The starting design is a 115-residue nanobody (VHH) modelled against a GreA/GreB family elongation factor from Oligoflexus. All structures and binding effects here are model predictions, and experiments might show something different.

Target sequence: MKTVTQFQDIKTEQRIEMITDQDLKRVLSFLRGDCRDISIVEMWEEKIEKAEIIMQDEAPPDLVTMNSIIRCGDSNFTLVFPREADIDQGRISILAPLGMALLGARVGQTISWQARDGQMRALVIDSISYQPEASGDWHL

Starting nanobody: EVQLVESGGGLVQTGDSLRLSCAASGSIEDIFASAWFRQAPGKQRELVARVFMSGRIKYADFAKVRFTISRDTAKQTVYLQMSSLRPEDTAVYYCAVLVDATQYWGQGTQVTVSS

Structure prediction before any mutation:
């Protein structure tokens, strides 16, 4: 009864991604409204299917959430909604492949995504210097 | 708030067809995904089929050939057409929808397939 993915190969540890209920609501709003790229919608559908939805106040402090500031090596990224994106300032849209890979990841995790040039890229999340939930900023 | 009402279950014989319906009411403008799950006695609940807002459909392996999920967005209803039913399909079938980050469940409808 279990899927092939769950029994295939224990060399790759399966991690259940967590997404807060607040973040999910806002992502779904964007997917319904202005997202015209069907492939992005389908990637989000896959991500949400595999995710555990948790309440915003249950978010562990090492979880990447919307508006978190994340350190990866020498880089800082802020995970933002699309209208707030600014690559030059490290403000990464949730709808971009990197943003999608960041949401729901944990400190210490290696994330990977396919860049626009088709090459797979990877980053290690070293720390979260700001997480709204841990700071009590529930309204963000 | 969303309410789900399943119907169409019952006792049938091996080889029969059956169509399950799940009518949604309430605040359902923004359904992200609709799904059918089933749970046989003593077993874990398992996905049968899911349809996403994009129209993309995902089936469990056992369902790919014999079952068809569809939806009527005007009636806010999702269907599961089951054909060539077998005794191992005996289970309570549950409808589920994801709306505004909340997953809602129906009460379930019993499907019993006799030999």
């Amino acid at each position: 009864m279990k899927t092939v993915t769950q029994f295939q190969d224990i060399k790759t540890e399966q991690r259940i991604e967590m997404i807060t209920d607040q973040d999910l609501k806002r992502v779904l709003s964007f997917l319904r409204g202005d997202c015209r790229d069907i492939s992005i919608v389908e990637m989000w559908e896959e991500k949400i299917e595999k995710a555990e939805i948790i309440m915003q106040d249950e978010a562990p402090p090492d979880l990447v959430t919307m508006n978190s500031i994340i350190r990866c090596g020498d880089s800082n990224f802020t995970l933002v909604f699309p209208r707030e994106a600014d690559i030059d300032q490290g403000r990464i849209s949730i709808l971009a492949p990197l943003g999608m890979a960041l949401l729901g990841a944990r400190v210490g995790q290696t994330i990977s995504w396919q860049a626009r040039d088709g090459q797979m890229r990877a980053l290690v999340i070293d720390s979260i210097s700001y997480q709204p939930e841990a700071s009590g900023d529930w309204h963000l | 708030e969303v309410q789900l009402v399943e119907s169409g279950g019952g006792l049938v014989q091996t080889g029969d067809s059956l169509r399950l319906s799940c009518a949604a009411s309430g605040s359902i403008e923004d359904i992200f995904a609709s799904a059918w799950f089933r749970q046989a006695p003593g077993k874990q609940r398992e996905l049968v089929a899911r349809v996403f807002m994009s129209g993309r459909i995902k089936y469990a392996d056992f369902a790919k050939v014999r079952f068809t999920i569809s939806r009527d967005t005007a009636k806010q209803t999702v269907y599961l057409q089951m054909s060539s039913l077998r005794p191992e399909d005996t289970a309570v079938y549950y409808c589920a929808v994801l709306v505004d980050a909340t997953q809602y469940w129906g009460q379930g409808t019993q499907v019993t397939v006799s030999s």

Residues are numbered sequentially along each chain, not by an antibody scheme.

The nanobody sits on a mostly helical face of the target. In CDR1, Asp30 forms a salt bridge with target Arg32, and Phe32 rests against target Leu28, Glu45 and Ile48. CDR2 faces a run of target glutamates: the binder's Arg50 and Lys58 pair with Glu49, its Arg56 pairs with Glu45 and Glu46, and its Ser54 hydrogen-bonds to Glu45. In the same loop, Phe52 lies against target Glu45 and Glu49, and Met53 against target Arg32. CDR3 contributes Ala101, next to target Asp21 and Leu24.

Each mutant is built on and compared with the template, meaning the best design so far.

## I31V

The predicted verdict on I31V is neutral. Neither isoleucine nor valine at this CDR1 position keeps a steady contact with the target, so the removed methylene probably has little to do at the interface. The starting design remains the template.

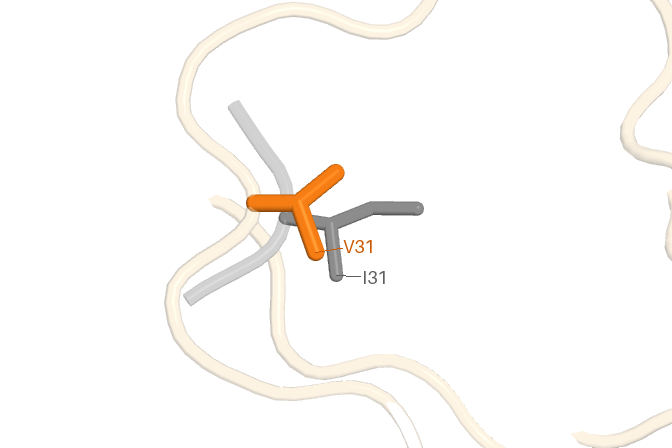
The I31V site, with no target residue near enough to draw; close-ups show the old side chain in gray, the new one in orange and target residues in blue. Dashes in these pictures mark polar contacts in a single prediction; the text follows the consensus of the predictions, so the two can differ.

## R56N+K58D

The takeaway for R56N+K58D is that predicted binding deteriorates sharply. In the template, these two CDR2 residues form salt bridges with target Glu45, Glu46 and Glu49, and Arg56 also leans on target Glu42. The mutant cannot be placed reliably, so its contacts are unknown. Removing two positive charges and adding a negative one beside these glutamates plausibly turns attraction into repulsion, though the individual effects are not separated.

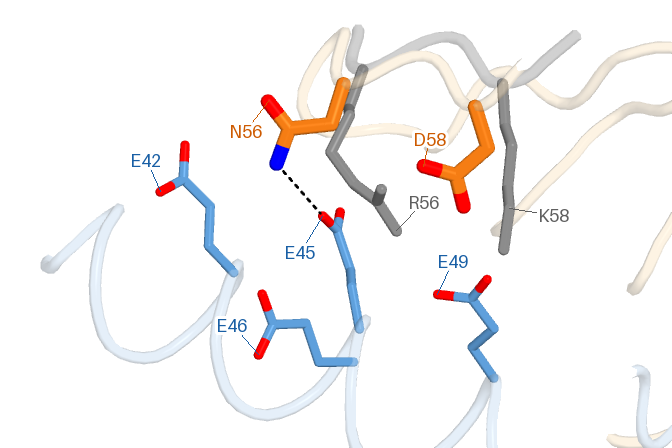
R56N+K58D, shown with target Glu42, Glu45, Glu46 and Glu49.

## F32L

Bearing F32L, the nanobody is predicted to bind much less strongly. Its Phe32 spans target Leu28, Ile48 and Glu45, whereas the leucine mutant has no dependable docked position. Leucine is still hydrophobic, which suggests that this site needs the reach and flat face of the ring as well as a nonpolar surface.

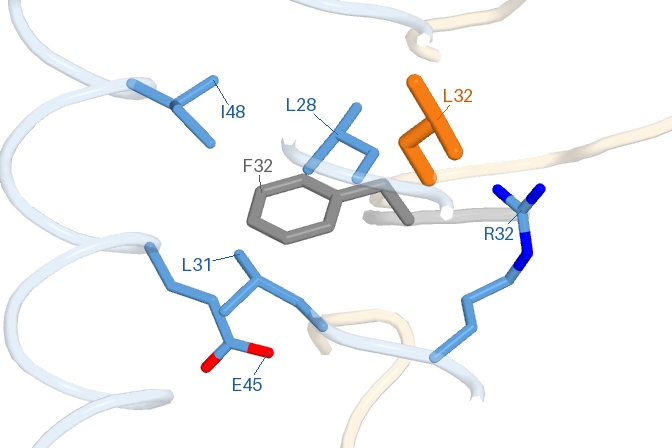
F32L among target Leu28, Leu31, Arg32, Glu45 and Ile48.

## K58N

K58N sends predicted binding down relative to the template. The binder's Lys58 lies along target Glu49 and forms a salt bridge with it; with asparagine, the model is unsure where the nanobody sits. A shorter, neutral side chain cannot make that ion pair, which probably explains the loss. The drop is smaller than for R56N+K58D, consistent with a milder loss of positive charge.

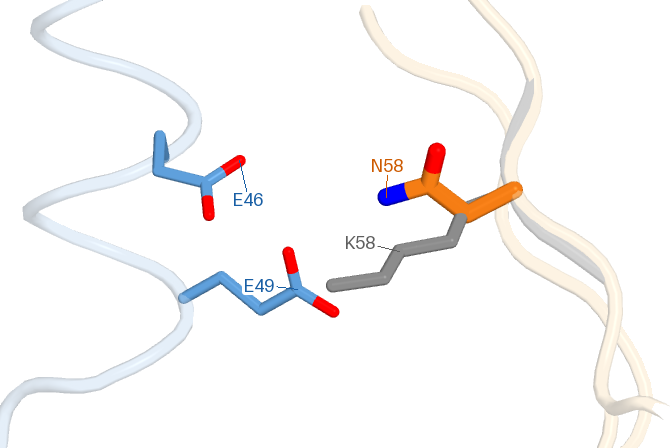
K58N laid onto the template's pose, with target Glu46 and Glu49.

## A101N

With A101N applied, binding is expected to be reduced. In CDR3, the methyl group of Ala101 tucks against target Asp21 and Leu24. The mutant's placement is uncertain, but a larger, polar amide may fit poorly in that spot beside a leucine.

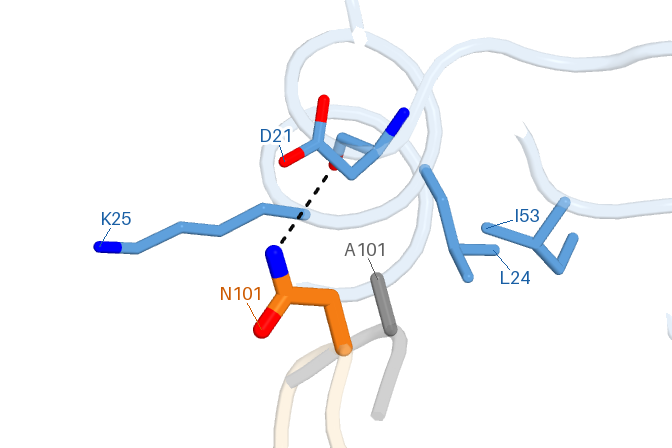
A101N near target Asp21, Leu24, Lys25 and Ile53.

## F32M+F52A

F32M+F52A is worth a look because it severely impairs predicted binding. The binder loses two rings at once: Phe32, which meets target Leu28, Glu45 and Ile48, and Phe52, which covers target Glu45 and Glu49. No trustworthy complex emerges. Flexible methionine and tiny alanine probably leave much of that surface uncovered, but the loss cannot be assigned to either one.

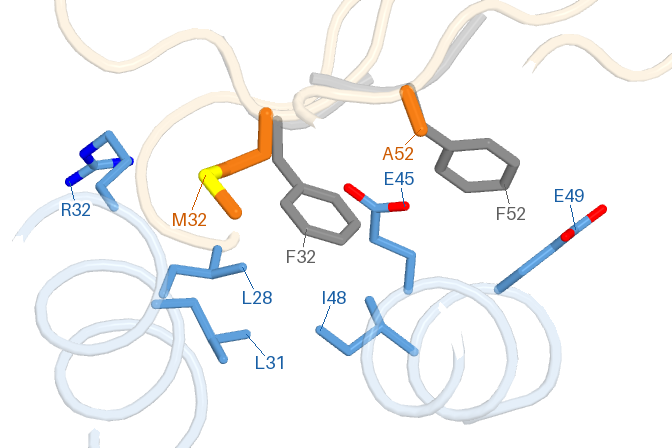
F32M+F52A with target Leu28, Leu31, Arg32, Glu45, Ile48 and Glu49.

## F32Y+R50Y

For F32Y+R50Y, the computed verdict is a large loss. The mutant has no well-defined binding position. Tyrosine keeps the ring at binder position 32 but brings a hydroxyl to a site lined by target Leu28 and Ile48. At binder position 50, it removes the charge that paired with target Glu49. Either could be costly, so this mutant does not show whether Tyr32 alone is tolerated.

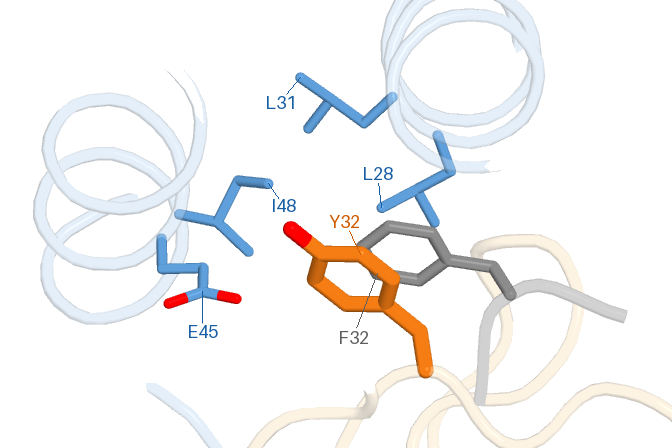
The F32Y change, with target Leu28, Leu31, Glu45 and Ile48.

## L98F

The takeaway for L98F is a large improvement in predicted binding. In CDR3, Leu98 only grazes target Ile48 and Ile53, while phenylalanine settles against target Phe7, Leu24 and Ile53.

The nanobody also shifts on the target. Its Phe32 gains contact with target Phe7, its Arg50 forms a salt bridge with target Asp9, and its Met53 reaches target Glu45, while its Lys58 no longer lies along target Glu49. The gain may come from the ring reaching a hydrophobic patch, from the new placement, or from both. This mutant becomes the template.

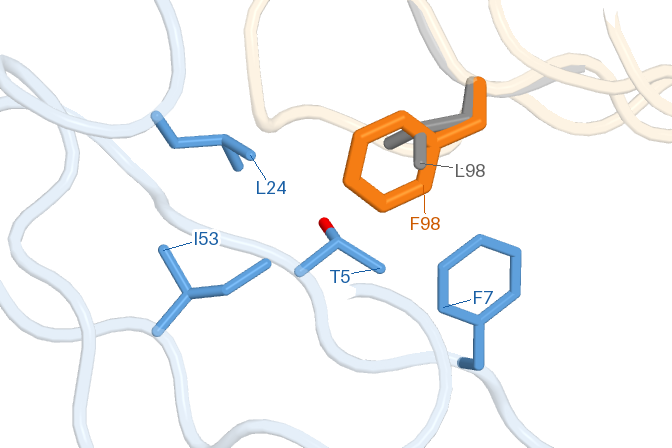
L98F with target Thr5, Phe7, Leu24 and Ile53, the old binder laid onto the new pose.

## S54Y+A101F

Carrying S54Y+A101F, the nanobody is expected to bind far more weakly. In the template, its Ser54 touches target Ile38 and hydrogen-bonds to target Glu45 through both backbone and side chain. Its Ala101 sits against target Asp21 and Leu24. The mutant cannot be docked with confidence. Both changes put a bulky ring where a small residue fits closely, so crowding at either site is a reasonable guess.

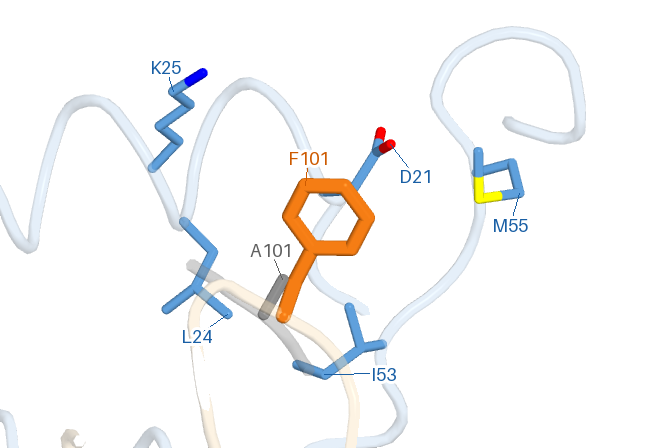
The A101F change, with target Asp21, Leu24, Lys25, Ile53 and Met55.

## F32G

F32G puts predicted binding far below the template's. The binder's Phe32 now contacts target Phe7 as well as Leu28, Glu45 and Ile48, and glycine leaves no side chain to meet any of them. The model finds no convincing placement. An unfilled hydrophobic site is the likely cause, perhaps together with a looser CDR1 backbone.

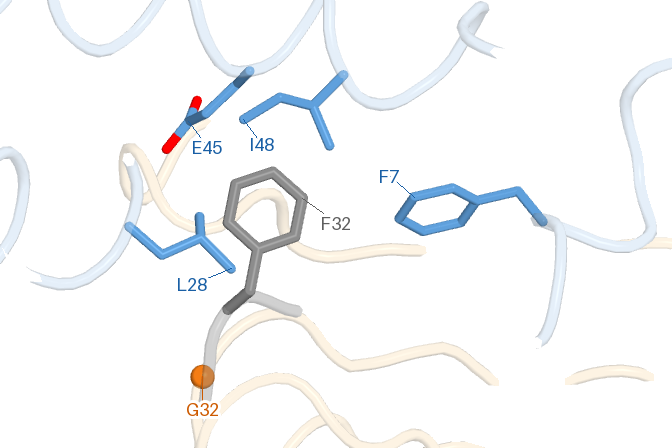
F32G laid onto the template's pose, with target Phe7, Leu28, Glu45 and Ile48.

## D30N

With D30N applied, predicted binding is roughly maintained. The binder's Asp30 holds target Arg32 through a salt bridge, a backbone hydrogen bond and close contact, while asparagine only brushes it. The neighbouring binder residue, Ile31, picks up a backbone hydrogen bond to that arginine, which may compensate.

Elsewhere, the binder's Phe32 and Arg50 lose touch with target Phe7, and Arg50 gives up its salt bridge with target Asp9. The flat result suggests that neither these contacts nor the charge at position 30 is essential. The change is not kept.

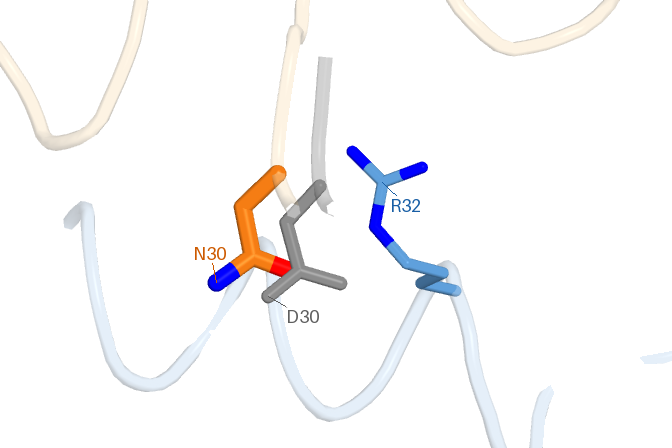
D30N beside target Arg32.

## S54I

S54I is of interest because it greatly weakens predicted binding. Serine at this CDR2 position fits beside target Ile38 and hydrogen-bonds to target Glu45; the isoleucine mutant has no reliable position on the target. Its branched side chain is bulkier and has no hydroxyl to offer the glutamate. Together with S54Y+A101F, this points to a preference for a small hydrogen-bond donor here.

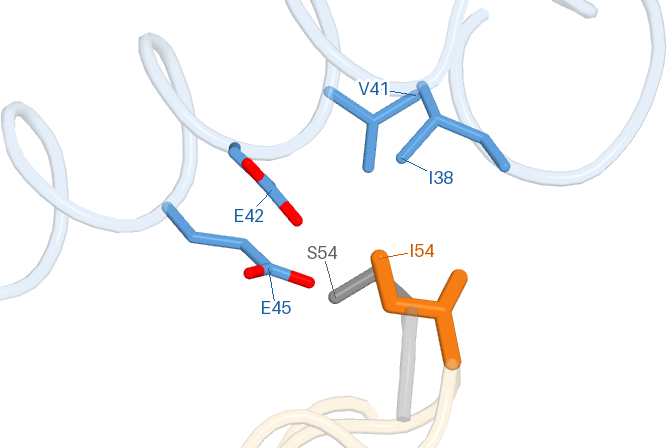
S54I with target Ile38, Val41, Glu42 and Glu45.

## F52P

The modelled verdict on F52P is a large loss. The binder's Phe52 lies across target Glu45 and Glu49, and with proline the complex is too uncertain to read. Proline offers much less surface and constrains the backbone, so it may both uncover those glutamates and distort the CDR2 loop that carries Ser54 and Arg56.

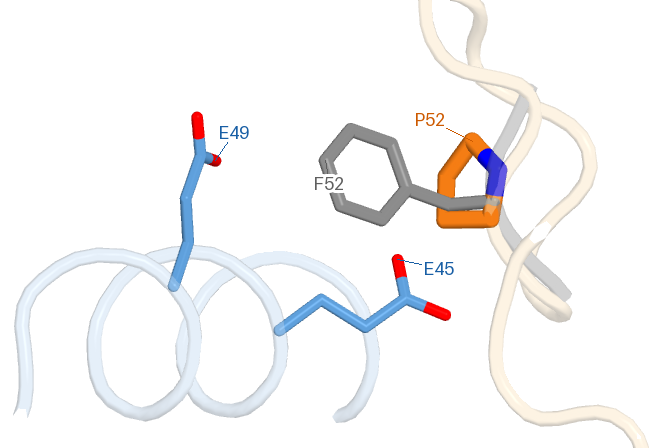
F52P facing target Glu45 and Glu49.

## I31V+A33S

The takeaway for I31V+A33S is that predicted binding improves. In CDR1, Val31 lightly touches target Arg32, where isoleucine had no steady contact. Ala33 rested against target Phe7, but serine has no steady target partner.

The nanobody shifts again. Its Phe32 and Arg50 leave target Phe7, and the bridge from Arg50 to target Asp9 goes. In exchange, its Arg56 pairs with target Glu46 and its Lys58 lies along target Glu49 once more. Better seating of CDR2 on the glutamates may account for the gain, which contacts at the changed positions do not explain. I31V alone was neutral, but on a different template, so neither change can take sole credit. Both carry forward in the new template.

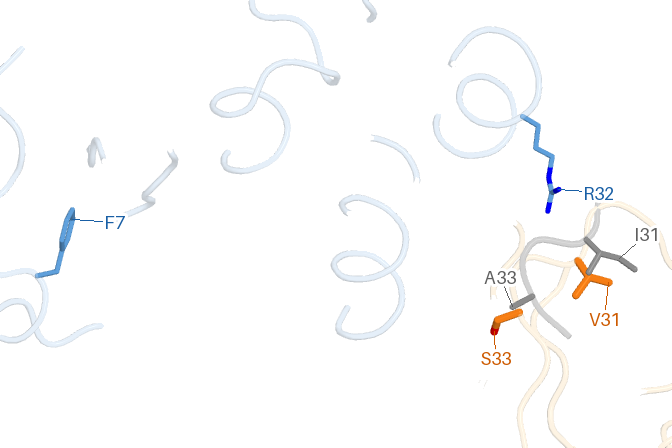
I31V+A33S with target Phe7 and Arg32.

## F98Q

Bearing F98Q, the nanobody is predicted to bind more strongly. In the current template, its Phe98 contacts only target Leu24, and glutamine just skims target Leu24, Ile48 and Ile53. The notable additions are nearby in CDR3: Asp100 now lies against target Lys25 and forms a salt bridge with target Arg32, while Ala101 loses contact with target Lys25.

With target Phe7 no longer engaged, the ring may have become less useful, and glutamine may let the loop bring Asp100 to these basic residues. The best side chain at position 98 therefore seems to depend on how the nanobody sits. This mutant becomes the template.

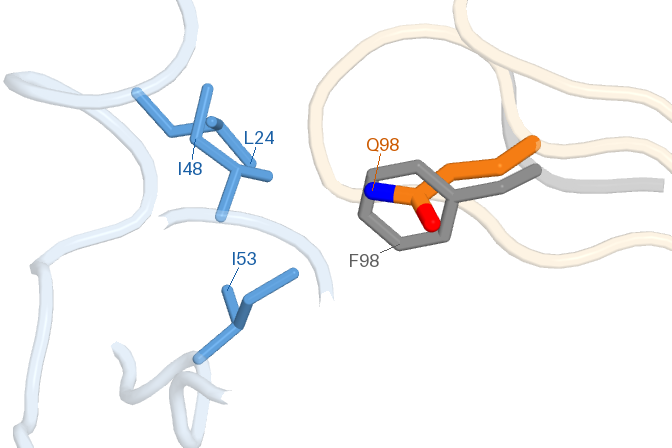
F98Q with target Leu24, Ile48 and Ile53.

## F32L on the Gln98 template

F32L on this template takes predicted binding down. Where the binder's Phe32 reaches target Leu28, Glu45 and Ile48, leucine retains only Leu28. The binder's Asp100 also loses contact with target Lys25. The penalty is smaller than on the starting design, and the modelled contacts support the earlier inference that leucine cannot span this site.

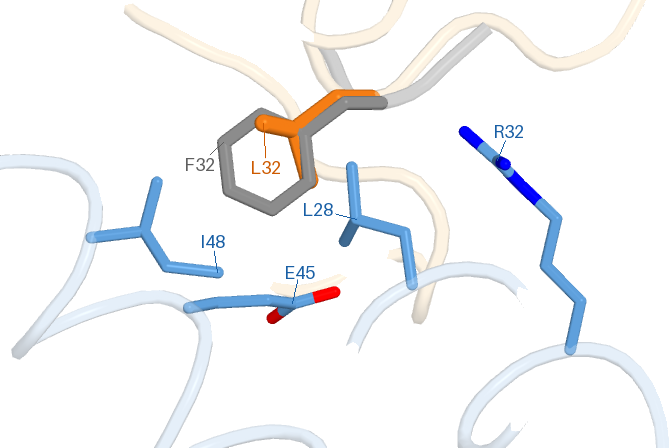
F32L with target Leu28, Arg32, Glu45 and Ile48.

## F52V+D100G

With F52V+D100G applied, binding is expected to be greatly reduced. The binder's Val52 still meets target Glu45 and Glu49, as phenylalanine did. Its Gly100, however, gives up the aspartate's contacts with target Lys25 and Arg32 and makes only glancing ones with target Asp21, Leu24 and Ile53.

The nanobody moves, separating its Asp30 from target Arg32 and breaking the bridge from its Lys58 to target Glu46. New contacts from binder Val31, Phe32 and Met53, to target Arg32, Glu49 and Leu28 respectively, apparently do not compensate. The lost ion pairs are a plausible cause, but the smaller side chain at position 52 may also contribute. Neither change is kept.

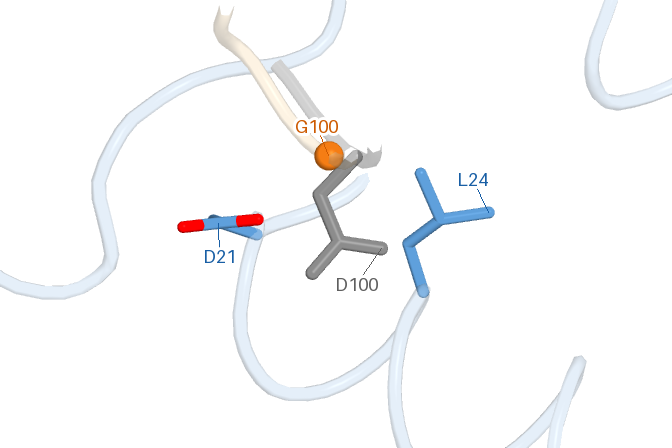
The D100G change with target Asp21 and Leu24, the old binder laid onto the new pose.

## The resulting design

The best design overall is the template produced by F98Q, which differs from the start by I31V+A33S+L98Q. Its predicted binding is far better than the starting design's, and its interface is modelled with confidence.

Final nanobody: EVQLVESGGGLVQTGDSLRLSCAASGSIEDVFSSAWFRQAPGKQRELVARVFMSGRIKYADFAKVRFTISRDTAKQTVYLQMSSLRPEDTAVYYCAVQVDATQYWGQGTQVTVSS

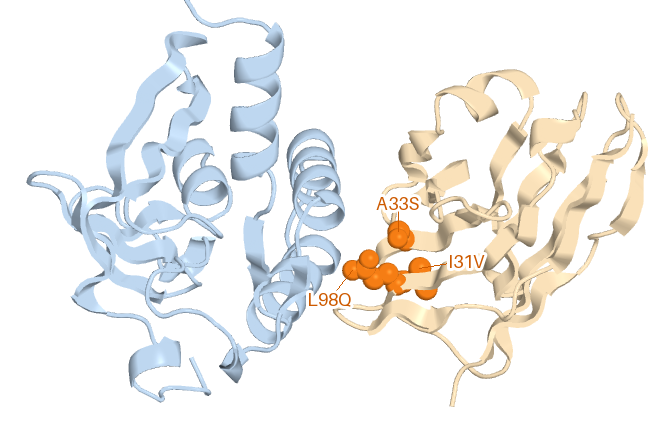
The whole final complex, with the target in pale blue, the binder in pale orange and the side chains that differ from the start as orange spheres.

## What the target wants

The predictions favor a binder that fills the hydrophobic site at target Leu28 and Ile48 and matches the charges around it. Phenylalanine at binder position 32 suits that site, and every mutant replacing it fares worse. Phenylalanine is also the best-supported choice at binder position 52, over target Glu45 and Glu49.

Target Glu45, Glu46 and Glu49 call for long, positive side chains, supplied by binder Arg50, Arg56 and Lys58, along with a small hydrogen-bond donor at binder position 54. On the basic side, binder Asp100 meets target Lys25 and Arg32. Binder Asp30 and Met53 also contact that arginine, although asparagine is tolerated at position 30. Binder positions 31, 33 and 98 seem to help through how the loops sit, with valine, serine and glutamine the best combination tried.

The predictions argue against removing positive charge from CDR2, shrinking either interface phenylalanine, placing proline at binder position 52, or enlarging the binder's Ser54 or Ala101.